Designing a minibinder against a winged helix-turn-helix regulator

The target is a winged helix-turn-helix transcriptional regulator from Cohaesibacter, possibly a single domain of it: MSNVDKVMSALSKRVRRDVMRLLADGGEHRLFELMDKLDIPQSNMSRHLKKLKLAGLVQDERDGQSVRFRISSALGKKEVTFLKAVLALSENHSGGKE

The starting minibinder is: MDDDDDDDDDLRDELMERVFRRLLEVGKENPSREVIERQLEKGRDYVDEDVWLLVRGFYEGFKAEGESPREFLDAIEEFLEERRQ

This is the structural model for those sequences.
């Protein structure tokens, strides 16, 4: 239950939900790639990634001189289900037809 | 909307707790899916979209797992107790 609490707090900002959506392909992404796709400054992106890491949603891997980010493999079933539900609500709500 | 508020997660957490407390109050009388879902929709009028998406997503996750309305309310109660220890 405490992990869900941290996950809820981490997903309270749209930008952090957008990061998770970019990571949803299951791949690894570099910091500058995420910054470029979301058009936000490095300091803001680093802070958001830190929050996501502390919540257990994201893990980083050192790749020599750079760091890559991915969805954490340690997420529990409830956290994954919650993440999927929140991301789906964000997409479908604004598009509300059909 | 307020992108300069990246550090104001505590405020959003407080708003989320407020919605959860209202759900518990309503659920004491009738812990049914209909009652809970109606209260979730009312919360849309009192909290911003980010907070509402969190609370609704939490409920939708429980529903997708096949959990009962009472199990959802129990999880909310545990969540609130843990945060304010």
């Amino acid at each position: 239950m405490s992990n869900v609490d941290k996950v809820m707090s981490a997903l309270s900002k749209r930008v952090r939900r957008d990061v998770m959506r970019l990571l949803a392909d299951g791949g690894e992404h570099r910091l500058f790639e995420l910054m470029d796709k979301l058009d936000i400054p490095q300091s803001n992106m680093s802070r958001h990634l830190k929050k996501l890491k502390l919540a257990g949603l994201v893990q980083d891997e050192r790749d020599g001189q750079s760091v890559r980010f991915r969805i954490s493999s340690a997420l529990g079933k409830k956290e994954v289900t919650f993440l999927k539900a929140v991301l789906a609500l964000s997409e479908n709500h604004s598009g509300g037809k059909e | 909307m307020d992108d300069d508020d990246d550090d104001d997660d505590d405020l959003r957490d407080e708003l989320m707790e407020r919605v959860f407390r209202r759900l518990l109050e309503v659920g004491k009388e009738n812990p049914s899916r209909e009652v809970i879902e109606r209260q979730l929709e009312k919360g849309r009028d009192y909290v911003d979209e980010d907070v509402w998406l969190l609370v609704r997503g939490f409920y939708e996750g429980f529903k997708a797992e096949g959990e009962s309305p009472r199990e959802f309310l129990d999880a909310i109660e545990e969540f609130l107790e843990e945060r304010r220890q």

All structures and binding changes described here are a computational model's predictions, not experimental observations.

What happens when the binder's first helix takes the mutation R to H at position 12? It is predicted to be tolerated, and the starting design remains the running best. Histidine rests against target S12 as arginine did, without placing a positive charge beside target K13. Binder D5 and D8 also gain salt bridges to target R47 and K13, yet no net benefit follows.

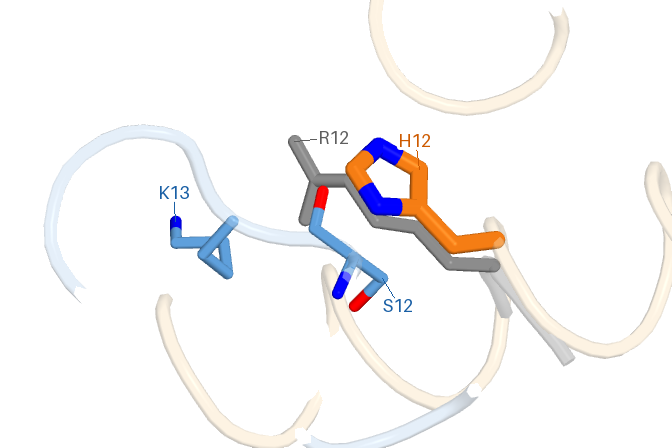
R to H at position 12 near target S12 and K13, with the old side chain in gray, the new one in orange and target residues in blue. The close-ups each come from a single predicted structure, whose polar contacts are dashed; some don't hold up in repeat predictions, and the text doesn't count them.

How does D to G at position 9, in the same helix, fare? It ranks about level with the running best and is not kept. The aspartate's salt bridges to target R16 and K51 disappear, and glycine holds no lasting contact. A new bridge from binder D5 to target R47 may compensate.

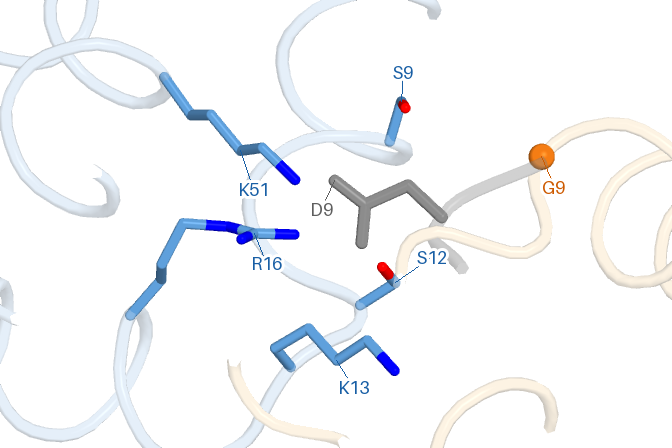
D to G at position 9, with target S9, S12, K13, R16 and K51.

What comes of D to T at position 13? Predicted binding is essentially unchanged, so the running best stands. The aspartate hydrogen-bonded to target S9, whereas threonine only grazes target D5 and S9. Meanwhile binder D5 pairs with target K13 and R47, and binder D9 hydrogen-bonds to target S12, perhaps offsetting the loss.

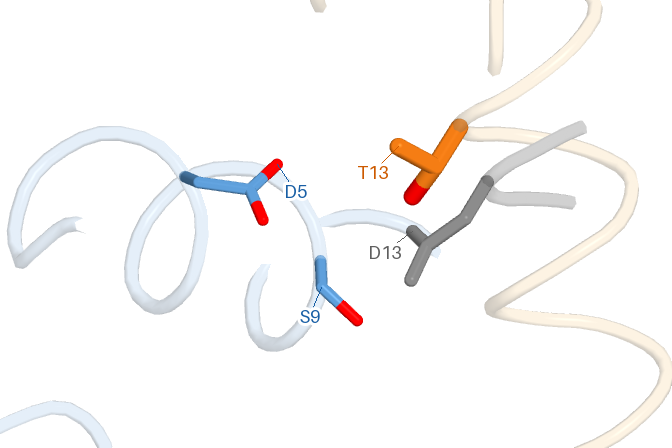
D to T at position 13, with target D5 and S9.

What does D to R at position 50, in the binder's third helix, do? The variant is predicted to bind worse and is dropped. D50 formed a salt bridge with target R17, so the mutation probably turns attraction into repulsion. The variant cannot be placed reliably on the target, which leaves its contacts unknown.

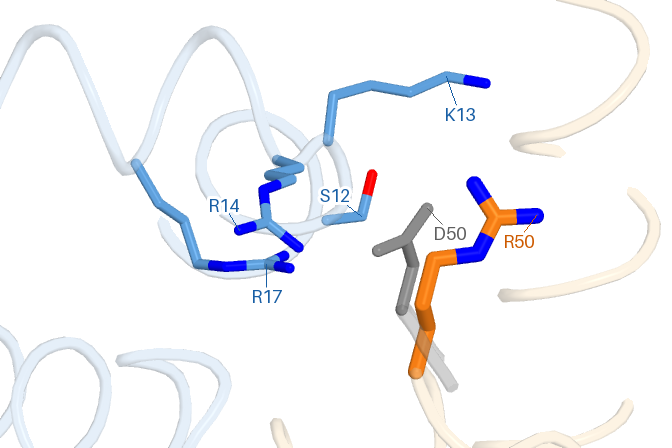
D to R at position 50, with target S12, K13, R14 and R17.

How does the loop after that helix respond to E to I at position 67? This mutation is computed to be unfavorable and is discarded. The glutamate paired with target K78, which a hydrocarbon side chain cannot do. That loss is a plausible cause, though the variant's binding geometry is uncertain.

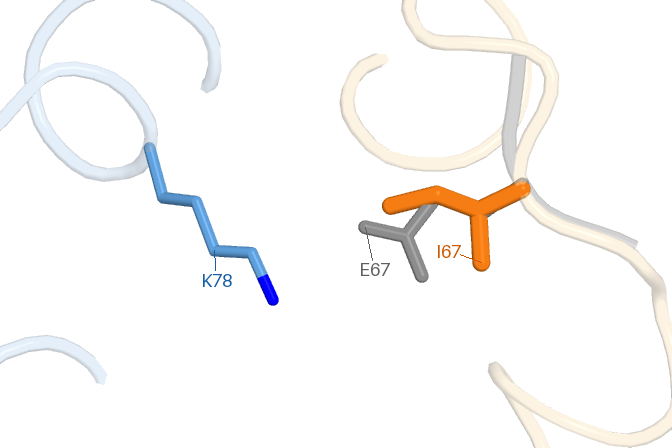
E to I at position 67 beside target K78, with the variant laid onto the earlier design's pose.

What is the effect of R to E at position 12? The design ranks about the same, leaving the running best in place. Glutamate removes the like-charge pairing with target K13 but only brushes target S12, and the binder shifts. Binder D50 trades target R17 for R14, M16 and L54 leave target M8, M16 meets target S12, and F58 reaches target V86. These exchanges appear to cancel.

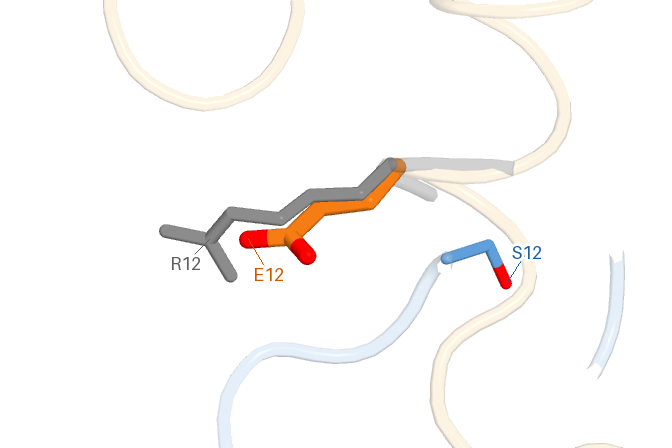
R to E at position 12 beside target S12, with the old binder laid onto the new pose.

What follows from L to F at position 54, in the third helix? It is predicted to be tolerated, without a gain, and is not adopted. Phenylalanine covers target M8, L11 and S12 just as leucine did. The binder moves, possibly to fit the ring: its M16 loses target M8, while its D6 and D9 form salt bridges with target R47 and K13.

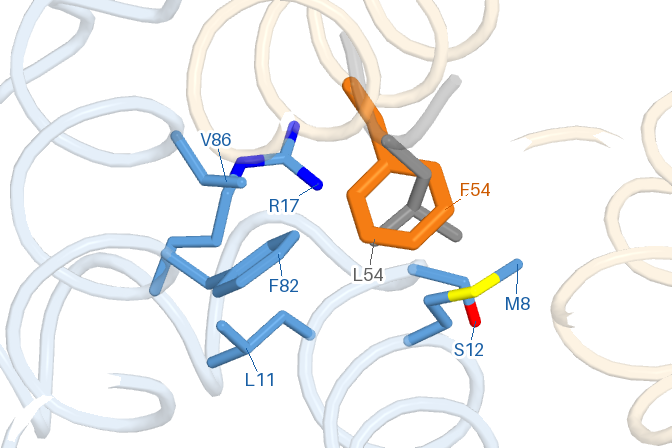
L to F at position 54, with target M8, L11, S12, R17, F82 and V86.

In the binder's fourth helix, what does E to M at position 82 bring? The computed effect is neutral, and the running best stays. Glutamate lay against target S2, near the start of that chain. Methionine only skims target D5, so its hydrophobic side chain finds little to cover, although binder L54 picks up target V86.

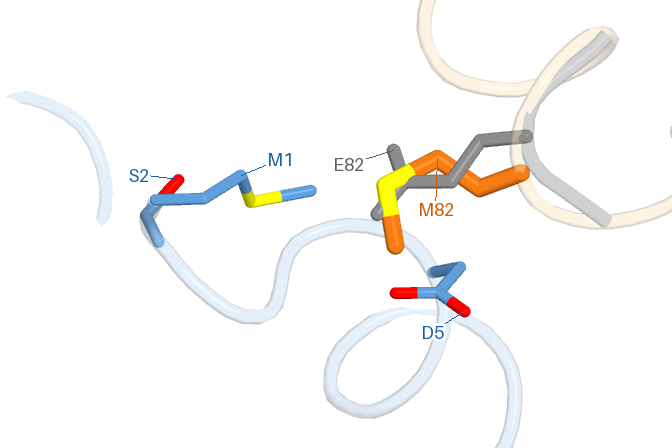
E to M at position 82, with target M1, S2 and D5.

And E to D at position 82? This variant ranks alongside the running best and does not replace it. The shorter acid gives up target S2 and hardly reaches target D5, suggesting that the original contact contributes little.

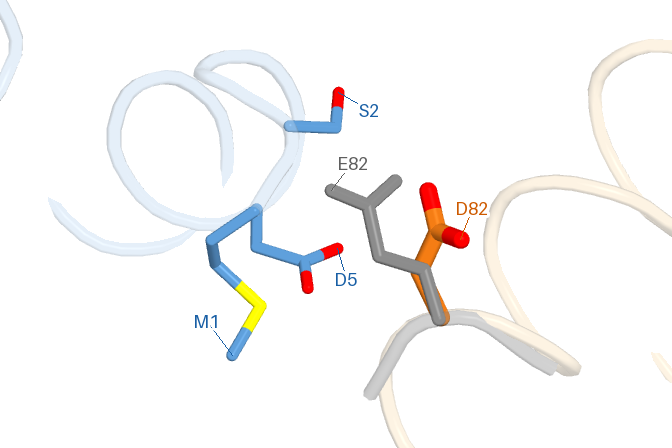
E to D at position 82, with target M1, S2 and D5.

What about R to Y at position 83, next door? The mutation is predicted to be damaging and is rejected. Arginine lay against target D5 and formed a salt bridge with it. Tyrosine has no positive charge to offer, a likely explanation, but the model finds no dependable placement for this variant.

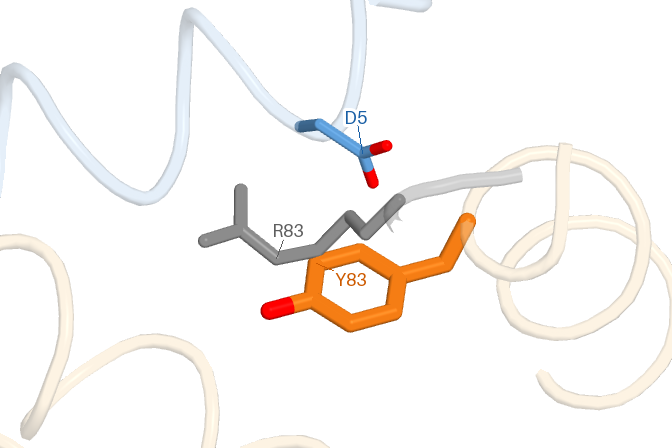
R to Y at position 83, with target D5.

How does E to Q at position 82 compare? It is predicted to bind about as well as the running best, which is retained. Glutamine replaces the packing on target S2 with glancing contacts to target M1, S2 and D5, and binder L53 gains target H93. Acidic, neutral polar and hydrophobic side chains all seem acceptable at position 82.

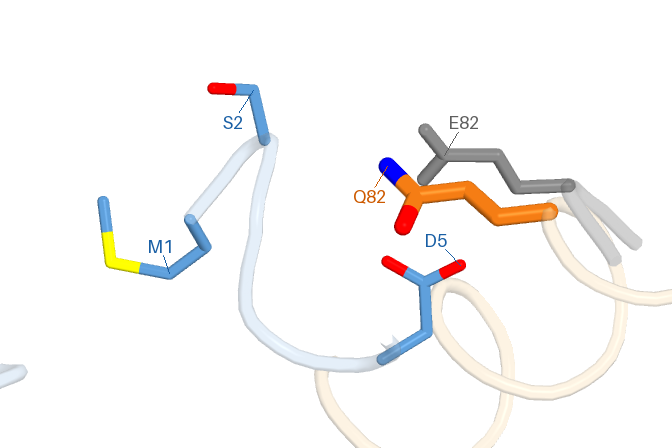
E to Q at position 82, with target M1, S2 and D5.

What results from L to I at position 53, in the third helix? The design ranks far higher and becomes the running best. Leucine leaned only on target L89, while isoleucine nestles against target R17, V86, L89 and S90. The two are equal in size, so the gain probably comes from shape, with a branch nearer the backbone fitting this partly hydrophobic surface more closely. Binder W52 also settles onto target L89, and binder R12 reaches target S9 and no longer crowds target K13.

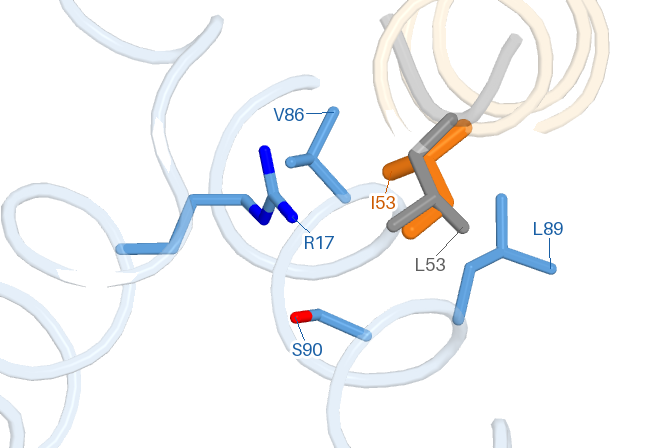
L to I at position 53, with target R17, V86, L89 and S90.

With I53 in place, how does R to H at position 12 fare? It is now computed to be unfavorable and is set aside. In this design arginine packs against target S9 and S12 and hydrogen-bonds to the latter. Histidine keeps only the packing on S12, and binder W52 loses target L89. A mutation that was neutral earlier can apparently become costly once the original residue has more to do.

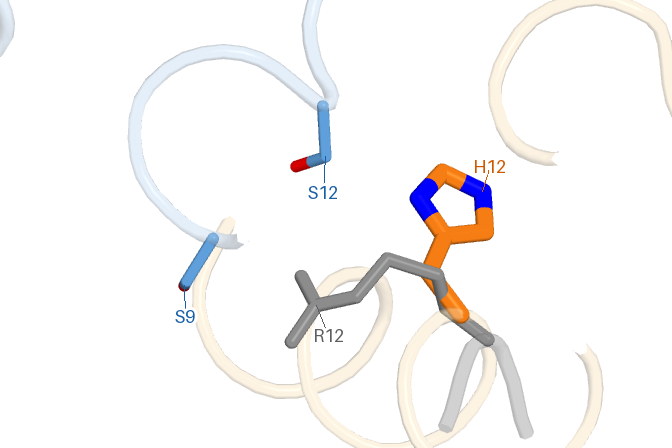
R to H at position 12, with target S9 and S12.

What does R to S at position 12 yield? This design ranks lower, so arginine stays. Serine can form hydrogen bonds but is probably too short here: it loses target S9 and scarcely meets target S12. Binder D9 gains a hydrogen bond to target S12 and a salt bridge to target R16, evidently too little to compensate.

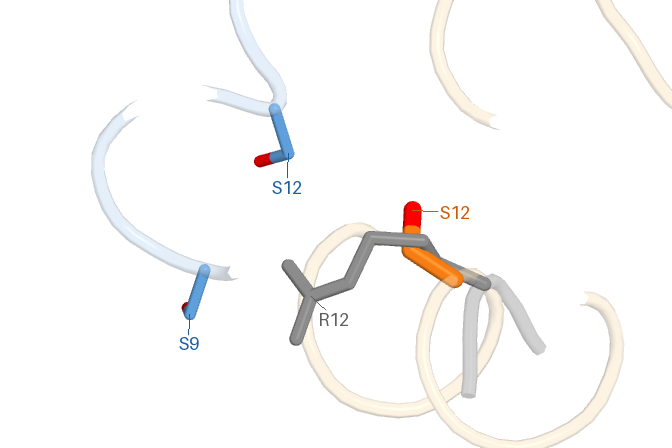
R to S at position 12, with target S9 and S12.

What is the outcome of D to G at position 50? The variant is predicted to bind far worse and is dropped. The salt bridge to target R17 vanishes, with no persistent contact in its place, and glycine may also loosen the helix. Since both arginine and glycine cost predicted binding here, the acid itself seems to matter.

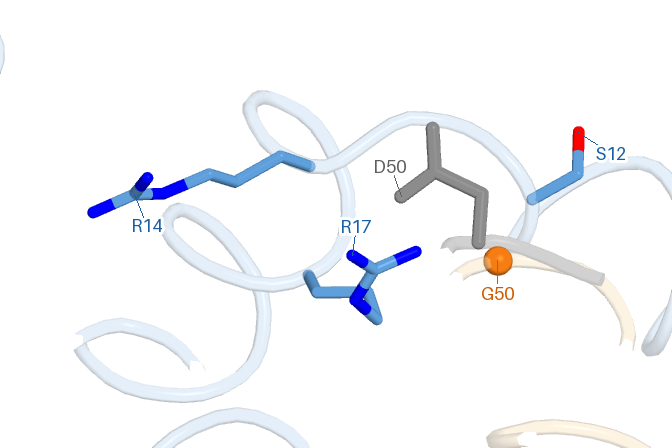
D to G at position 50, with target S12, R14 and R17.

How does R to G at position 83 turn out? It is predicted to be damaging and is not carried forward. Glycine cannot replace the salt bridge to target D5, and elsewhere binder R12 loses target S9 and binder E65 loses its packing on target K77. Tyrosine also ranked lower, which points to the missing charge rather than size alone.

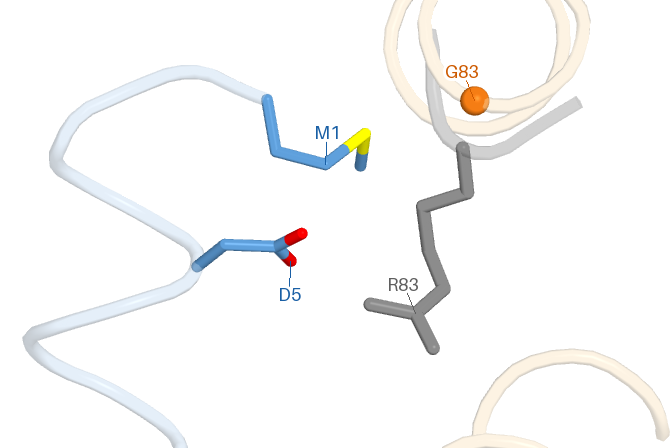
R to G at position 83, with target M1 and D5.

What does G to A at position 61, in the third helix, do? The mutation is computed to be favorable and joins I53 in the running best. Glycine made only faint contact with target T81, F82 and A85, whereas alanine's methyl group presses against T81 and F82. It probably fills a small gap, and alanine's preference for helices may help too.

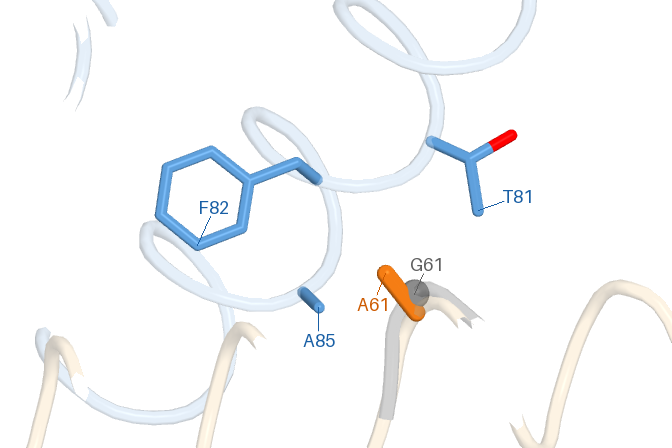
G to A at position 61, with target T81, F82 and A85.

What happens with D to M at position 13? This is predicted to be advantageous and is added to the running best. By this round the aspartate has no stable contact with the target, while methionine lies across target D5, M8 and S9. Its long, flexible side chain probably extends the hydrophobic packing around M8, which the shorter threonine did not reach. Binder D9 also gains a hydrogen bond to target S12 and a salt bridge to target R16.

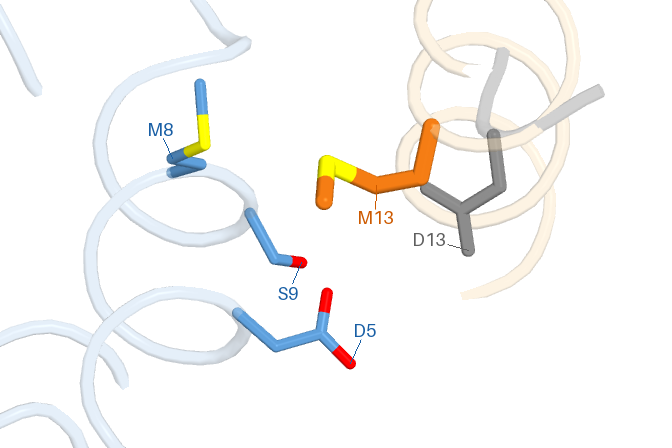
D to M at position 13, with target D5, M8 and S9.

How does M to H at position 16, a helical turn further on, fare? It ranks far lower, and methionine is kept. Histidine still touches target M8, but binder F58 loses its contact with that residue. A rigid, polar ring may disturb this hydrophobic cluster, though the contacts alone do not explain so large a drop.

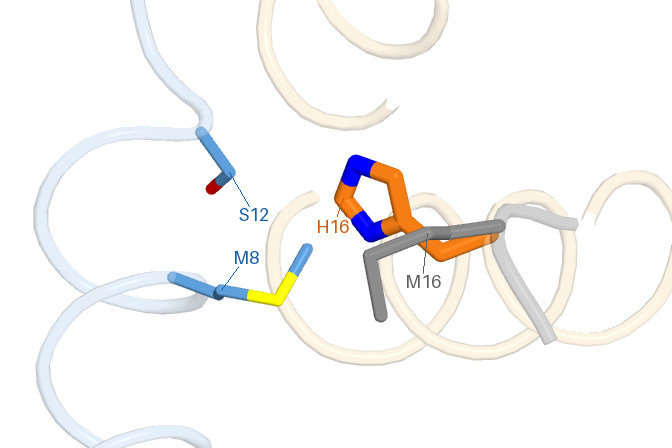
M to H at position 16, with target M8 and S12.

The best design overall combines L to I at position 53, G to A at position 61 and D to M at position 13. It ranks far higher than the starting design, and its interface is predicted with confidence.

Its sequence is: MDDDDDDDDDLRMELMERVFRRLLEVGKENPSREVIERQLEKGRDYVDEDVWILVRGFYEAFKAEGESPREFLDAIEEFLEERRQ

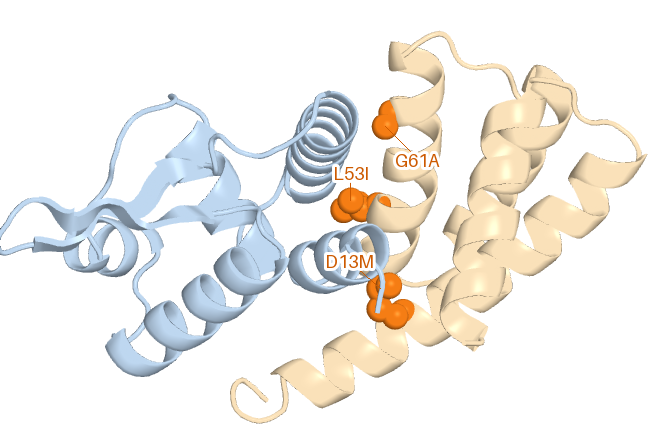
The whole final complex, with the target in pale blue, the binder in pale orange and side chains that differ from the start as orange spheres.

Against this target, the predictions favor closely fitted hydrophobic side chains flanked by complementary charges. On the binder's third helix, they prefer isoleucine at 53, against target V86 and L89, and alanine over glycine at 61, against target T81 and F82. Around target M8, they favor methionine at binder positions 13 and 16, alongside binder F20, L54, F58 and F79. Position 54 accepted either leucine or phenylalanine in the starting design.

The charges that appear to matter most are binder D50 facing target R17, binder E67 facing target K78, and binder R83 facing target D5. Once I53 is present, arginine is also preferred at binder position 12, where it hydrogen-bonds to target S12 despite the positive charges nearby. Binder positions 9 and 82 look more forgiving, though they were varied only in the starting design. The predictions argue against removing or reversing the charges at 50, 67 and 83, shortening R12 in the improved design, or putting histidine at 16 beside target M8.